Researcher: A glutamate on one helix of the target meets both an arginine and another glutamate from our antibody Fv. The target is the PTS sugar transporter subunit IIB of Dielma fastidiosa.

Its sequence is: MNILLCCSGGFSTSLVVSKMKEAAKQKGVDCRIWAVGEKDIDENLPKADIVMLAPQIAYRAGDFELRCRQADKKFVMIGQLDYGRCNGENILTQALEALS

The starting Fv is: VH: QVQLTESGPGLVAPSQSLSITCTVSGFSLTYAEIHWVRQPPGKGLEWLVVIQGTGDPDYNSALKSRLSISKDNSKSQVFLKMNSLQTDDTAMYYCARGQVIEYWGQGTTLTVSS VL: DIELTQSPATLSVTPGDSVSLSCRASQSVGSVLHWYQQKSHESPRLLIKYASVPLSGIPSRFSGSGSGTDFTLSINSVETEDFGMYFCQQSFFEEYTFGGGTKLEIK

Modeller: Every structure and binding outcome here is computed rather than measured. HC and LC mark the antibody's heavy and light chains, each numbered sequentially. That glutamate is target E97, on the helix the HC covers, while the LC reaches from target A58 to L81.

Researcher: How would you categorise HC R97K/LC F92Q?

Modeller: Strongly affinity-reducing, by prediction. HC R97 forms a salt bridge with target E97, and LC F92 rests against target A58 and Q80. The mutant has no reliable placement. Lysine's shorter reach or the loss of the ring could be responsible.

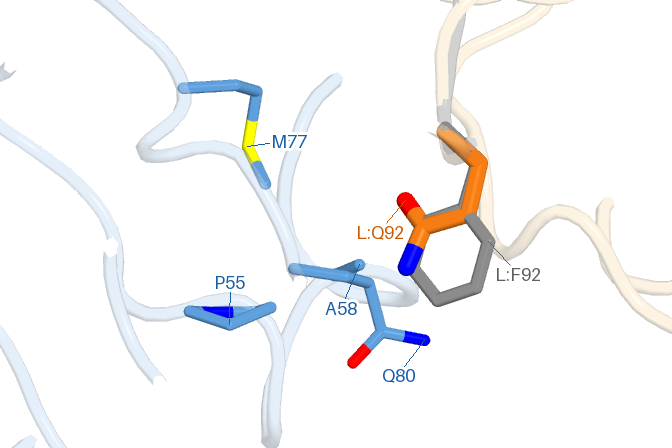
LC F92Q, overlaid on the earlier pose, with the old side chain gray, the new one orange, and target P55, A58, M77 and Q80 blue. Throughout, dashed lines are the polar contacts of just the one model drawn; only those that persist from model to model count as bonds in the text.

Researcher: Does HC D56G improve, impair or maintain binding?

Modeller: It is predicted to impair it severely. The aspartate hydrogen-bonds to target N90, and with glycine no dependable complex emerges. Glycine cannot make that side-chain bond and may also loosen the loop.

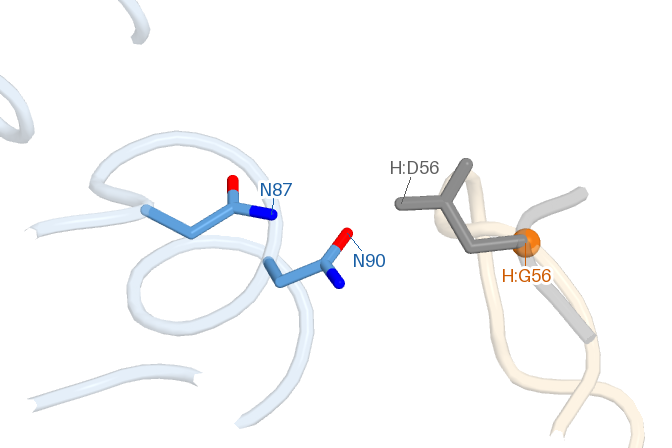
HC D56G beside target N87 and N90.

Researcher: Up, down or flat for LC F92Y?

Modeller: Predicted binding goes far down. Tyrosine keeps the contacts with target A58 and Q80 and adds a hydrogen bond to Q80, while LC V53 loses target E65. These small shifts do not explain so large a drop.

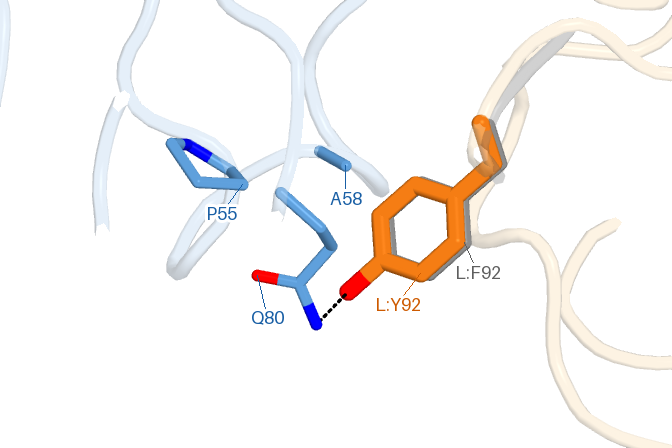
LC F92Y beside target P55, A58 and Q80.

Researcher: How would you describe the impact of LC S31W?

Modeller: Very negative, in the prediction. The serine lies against target Y59 and hydrogen-bonds to the backbone of A58 and Y59, at the start of a helix. The mutant cannot be placed with confidence, probably because tryptophan is too bulky for so close an approach.

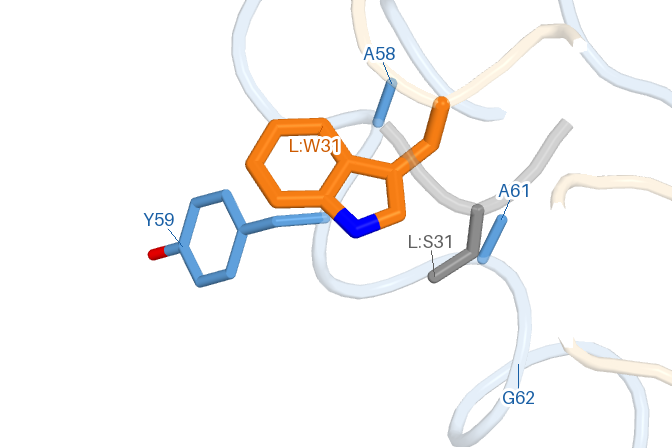
LC S31W beside target A58, Y59, A61 and G62.

Researcher: Is it correct that HC Y31I outperforms the starting design?

Modeller: Yes, it is predicted to bind better, and it is carried forward. Isoleucine gives up tyrosine's contact with target T93 but keeps L96 and E97, and neighbouring HC A32 now meets E97 too. A compact hydrophobic residue may let the loop settle closer to the helix.

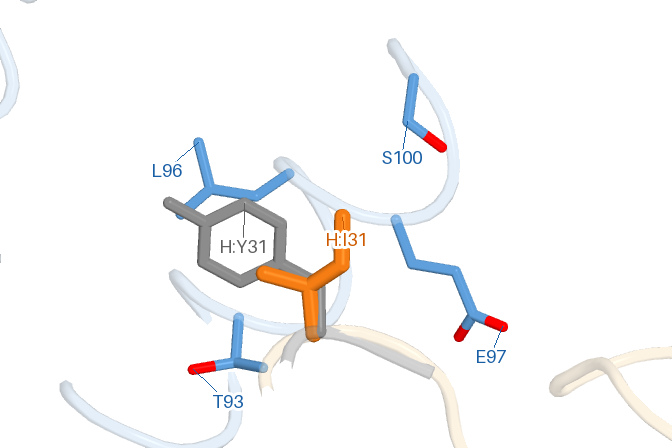
HC Y31I beside target T93, L96, E97 and S100.

Researcher: Is HC I31T predicted to be the better binder?

Modeller: No, predicted far worse. Isoleucine leans on target L96 and E97, whereas threonine leaves the binding mode uncertain. Both branch at the same carbon, so isoleucine's larger nonpolar surface is probably what matters beside that leucine.

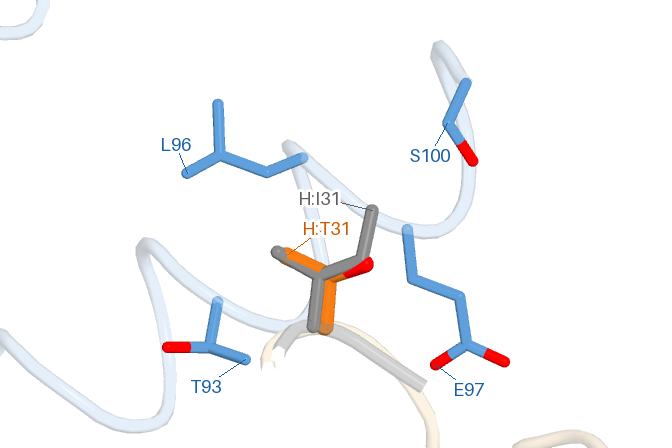
HC I31T beside target T93, L96, E97 and S100.

Researcher: Which category does LC S52L fall into?

Modeller: Affinity-enhancing, as modelled, so it joins HC Y31I in the best design so far. Serine only grazes target G62, while leucine sits against it, and LC V53 gives up that contact. LC S31 also gains target A61. Glycine leaves a helix surface exposed, which leucine plausibly covers well.

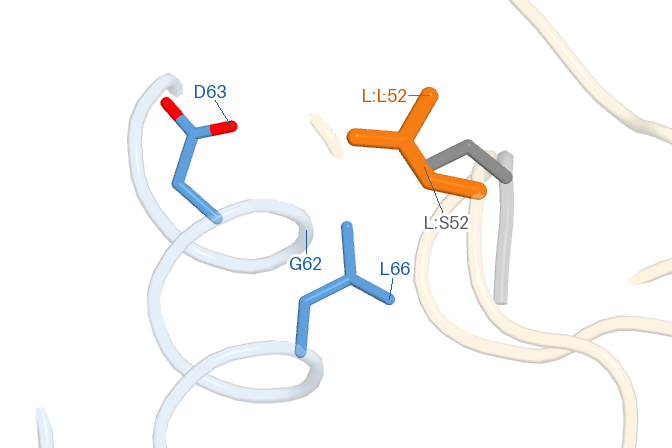
LC S52L beside target G62, D63 and L66.

Researcher: What is your estimate for HC A32G/G53R?

Modeller: It is expected to impair binding greatly. HC A32 touches target E97 and HC G53 skims T93, but the mutant finds no convincing position. Arginine may crowd the helix, or the alanine's methyl may be missed; the pair cannot tell us which.

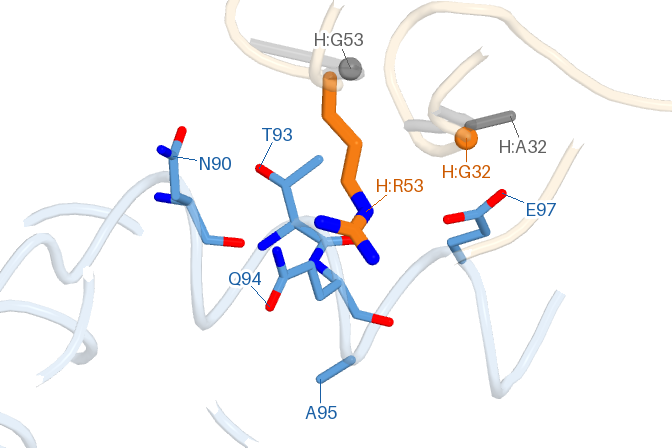
HC A32G/G53R, overlaid on the earlier pose, beside target N90, T93, Q94 and E97.

Researcher: Which way does LC S31F move binding?

Modeller: Sharply down, by prediction. Serine bonds to the backbone of target A58 and Y59 and touches A61; phenylalanine yields no trustworthy arrangement. As with tryptophan, a large ring seems unable to replace a small hydroxyl here.

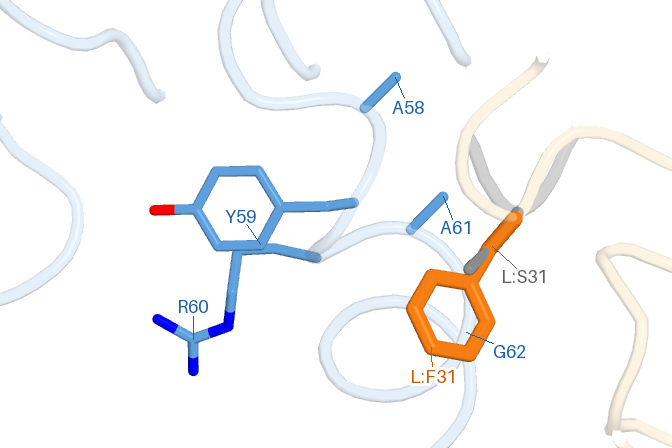
LC S31F beside target A58, Y59, A61 and G62.

Researcher: What impact does HC Q52Y have?

Modeller: Negligible, as computed, so glutamine stays. Its hydrogen bond to target Q94 gives way to tyrosine lying against N90. HC E33 picks up a bond to Q94, but HC T54 and D56 lose theirs to N90. Gains and losses appear to cancel.

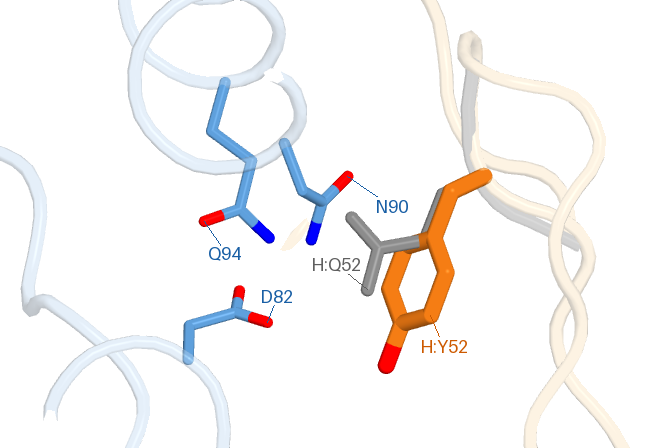
HC Q52Y beside target D82, N90 and Q94.

Researcher: Does LC V32M outperform the best design so far?

Modeller: No, it is predicted to underperform. Methionine keeps valine's contact with target M77 and reaches A58. Other contacts appear nearby, including a backbone bond from LC F92 to target Q80, but LC E94 loses its bond to that residue's backbone. The longer side chain may shift its neighbours unfavourably.

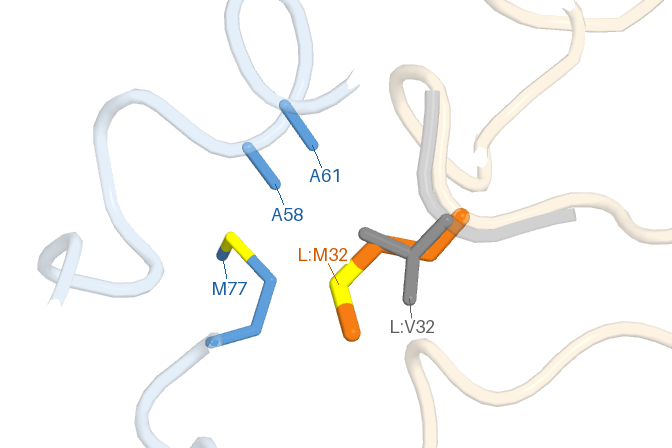
LC V32M beside target A58, A61 and M77.

Researcher: Is HC E33Q/LC F92L the better binder?

Modeller: Yes, predicted better, and both mutations are kept. HC Q33 retains the backbone bond to target E97 and replaces a like-charge encounter with a hydrogen bond. LC L92 still touches target A58, adds P55, and trades packing against Q80 for a bond between their backbones. HC D56 also gains a bond to target N87. Charge relief and a neater fit are both plausible, but neither is tested alone.

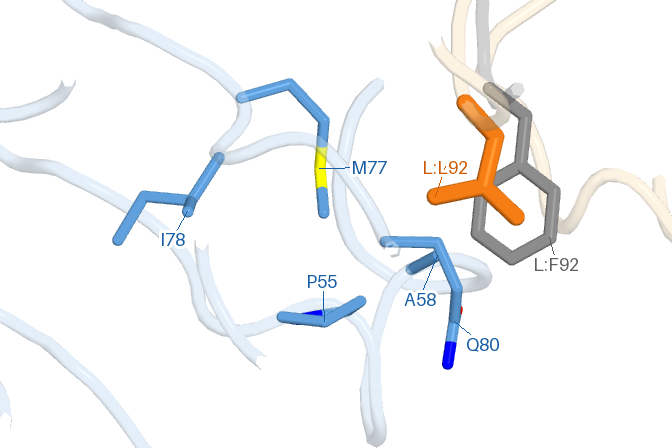
LC F92L beside target P55, A58, M77 and Q80.

Researcher: How would you classify HC I31M/T54I?

Modeller: Strongly affinity-reducing, in the prediction. Methionine only brushes target L96 and E97, where isoleucine sits firmly. HC I54 keeps target E89 and T93 and reaches K27, but loses threonine's bond to N90. HC Q52 and D56 lose their hydrogen bonds as well. Either mutation could be unsettling the hold on this helix.

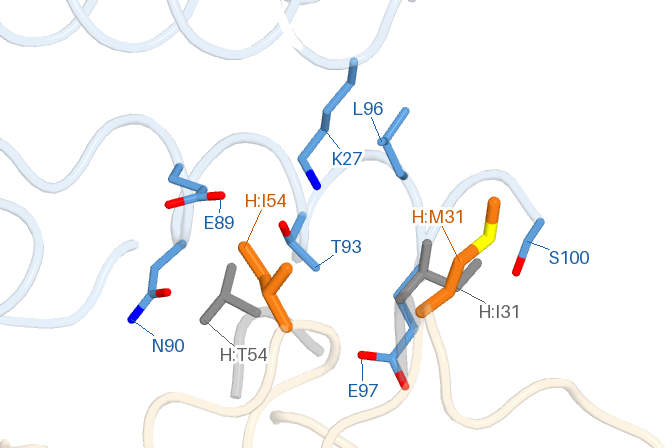
HC I31M/T54I beside target K27, E89, N90, T93, L96 and E97.

Researcher: Would LC V32L/L55F improve, impair or maintain binding?

Modeller: It is expected to impair it. LC L32 adds target A58 to M77, while LC F55 makes no lasting contact where leucine grazes target R69. LC S31 loses its backbone-to-backbone bond with A58, and LC L92 leaves P55 and A58. Crowding at LC position 32 would echo the methionine result, though the second mutation may contribute.

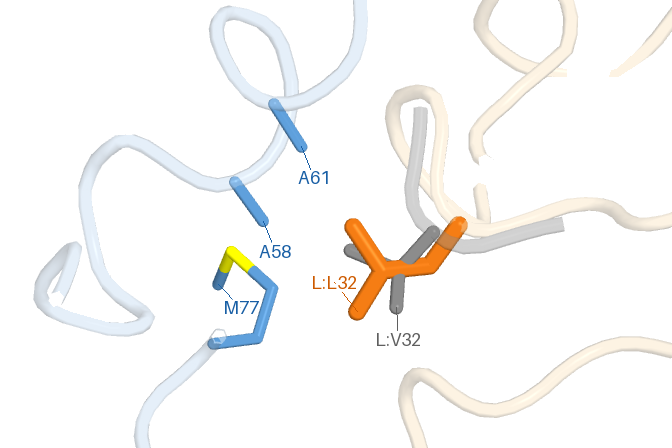
LC V32L beside target A58, A61 and M77.

Researcher: Is LC P54R/L92G up, down or flat?

Modeller: Down, as modelled. Arginine preserves proline's backbone bond to target R69, though it brings another positive charge to that area. Glycine loses leucine's contacts with target P55 and A58 and its bond to Q80. That loss is the more visible explanation, but it is not isolated.

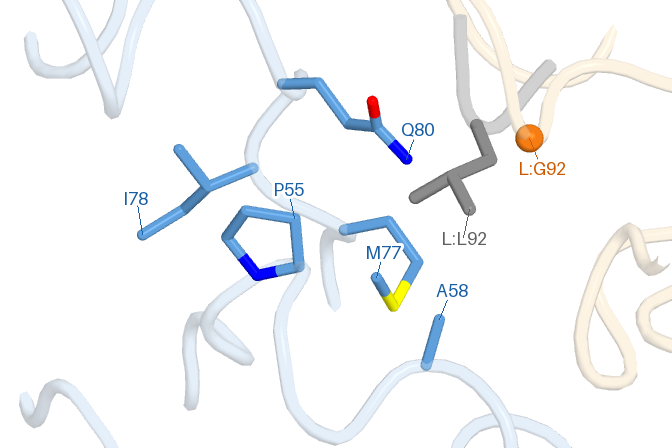
LC L92G beside target P55, A58, M77 and Q80.

Researcher: How would you describe the effect of LC F93M?

Modeller: Negligible, by prediction, so phenylalanine remains. Both side chains lie against target Q80, and methionine also reaches L81. The ring seems dispensable here, and the added contact brings no clear benefit.

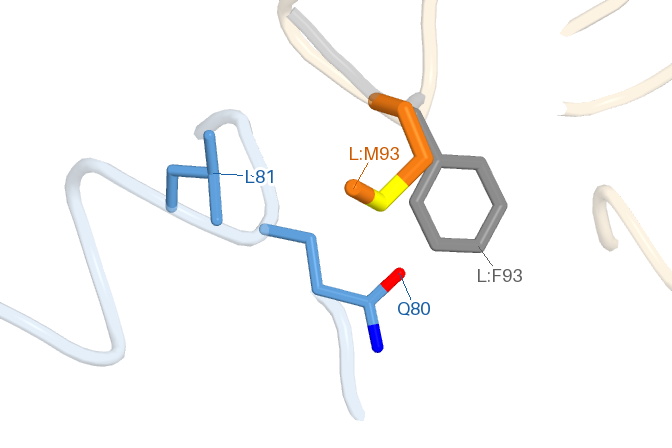
LC F93M beside target Q80 and L81.

Researcher: Is it fair to say LC G30Y outperforms the best design so far?

Modeller: No, its predicted binding is weaker. Tyrosine presses against target A58 and Y59, which glycine hardly reaches, but adjacent LC S31 loses hydrogen bonds to the backbone of A58 and A61. The ring apparently costs more by disturbing the serine than it gains.

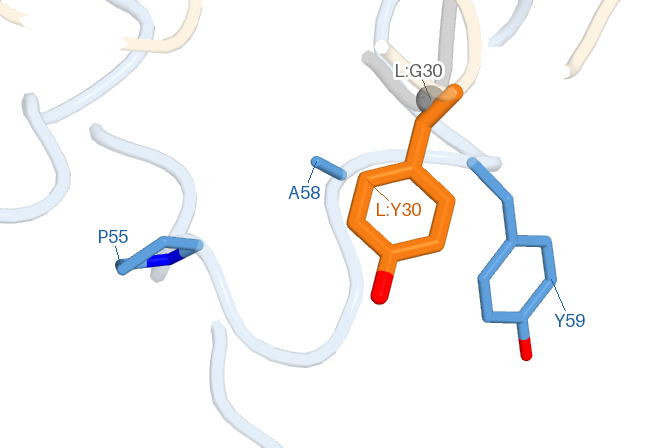
LC G30Y beside target P55, A58 and Y59.

Researcher: Is HC D56H/LC V32Y predicted to bind better?

Modeller: No, predicted far worse. HC D56 bonds to target N87 and N90, and LC V32 meets target M77; the mutant has no well-defined docking. Either could be at fault, since both removing this aspartate and enlarging this valine fare poorly in earlier mutants.

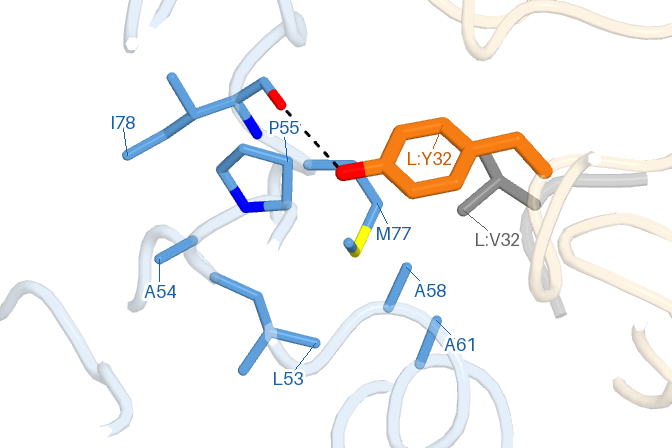
LC V32Y beside target P55, A58, A61 and M77.

Researcher: Which design is best overall?

Modeller: The one carrying HC Y31I/E33Q and LC S52L/F92L. It is predicted to bind far better than the start, with a confidently modelled interface.

Its sequence is: VH: QVQLTESGPGLVAPSQSLSITCTVSGFSLTIAQIHWVRQPPGKGLEWLVVIQGTGDPDYNSALKSRLSISKDNSKSQVFLKMNSLQTDDTAMYYCARGQVIEYWGQGTTLTVSS VL: DIELTQSPATLSVTPGDSVSLSCRASQSVGSVLHWYQQKSHESPRLLIKYALVPLSGIPSRFSGSGSGTDFTLSINSVETEDFGMYFCQQSLFEEYTFGGGTKLEIK

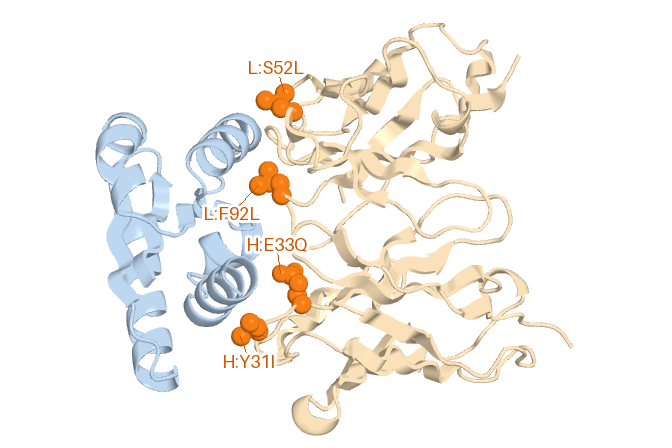
The final complex, with the target pale blue, the antibody pale orange, and HC Y31I/E33Q and LC S52L/F92L as orange spheres.

Researcher: What does this target want from a binder?

Modeller: Around target L96 and E97, the predictions favour a compact hydrophobic isoleucine at HC 31, with HC R97 supplying the salt bridge and neutral HC Q33 a hydrogen bond. Target N87, N90 and Q94 are met by polar partners, HC Q52, T54 and D56.

On the other side, they favour small LC G30 and S31, which let the serine bond to the backbone around target A58, and valine at LC 32 against target M77. LC L52 covers target G62 and LC L92 fits against P55 and A58, although the benefit of L92 is seen only together with HC Q33. LC K49, Y50 and E94 also carry contacts, around target E65, M77 and L81, but are untested.

The predictions argue against bulkier residues at LC 30 to 32, tyrosine at LC 92, threonine at HC 31 and glycine at HC 56. They also suggest that an added contact is worth little here if it displaces existing hydrogen bonds to the target's backbone.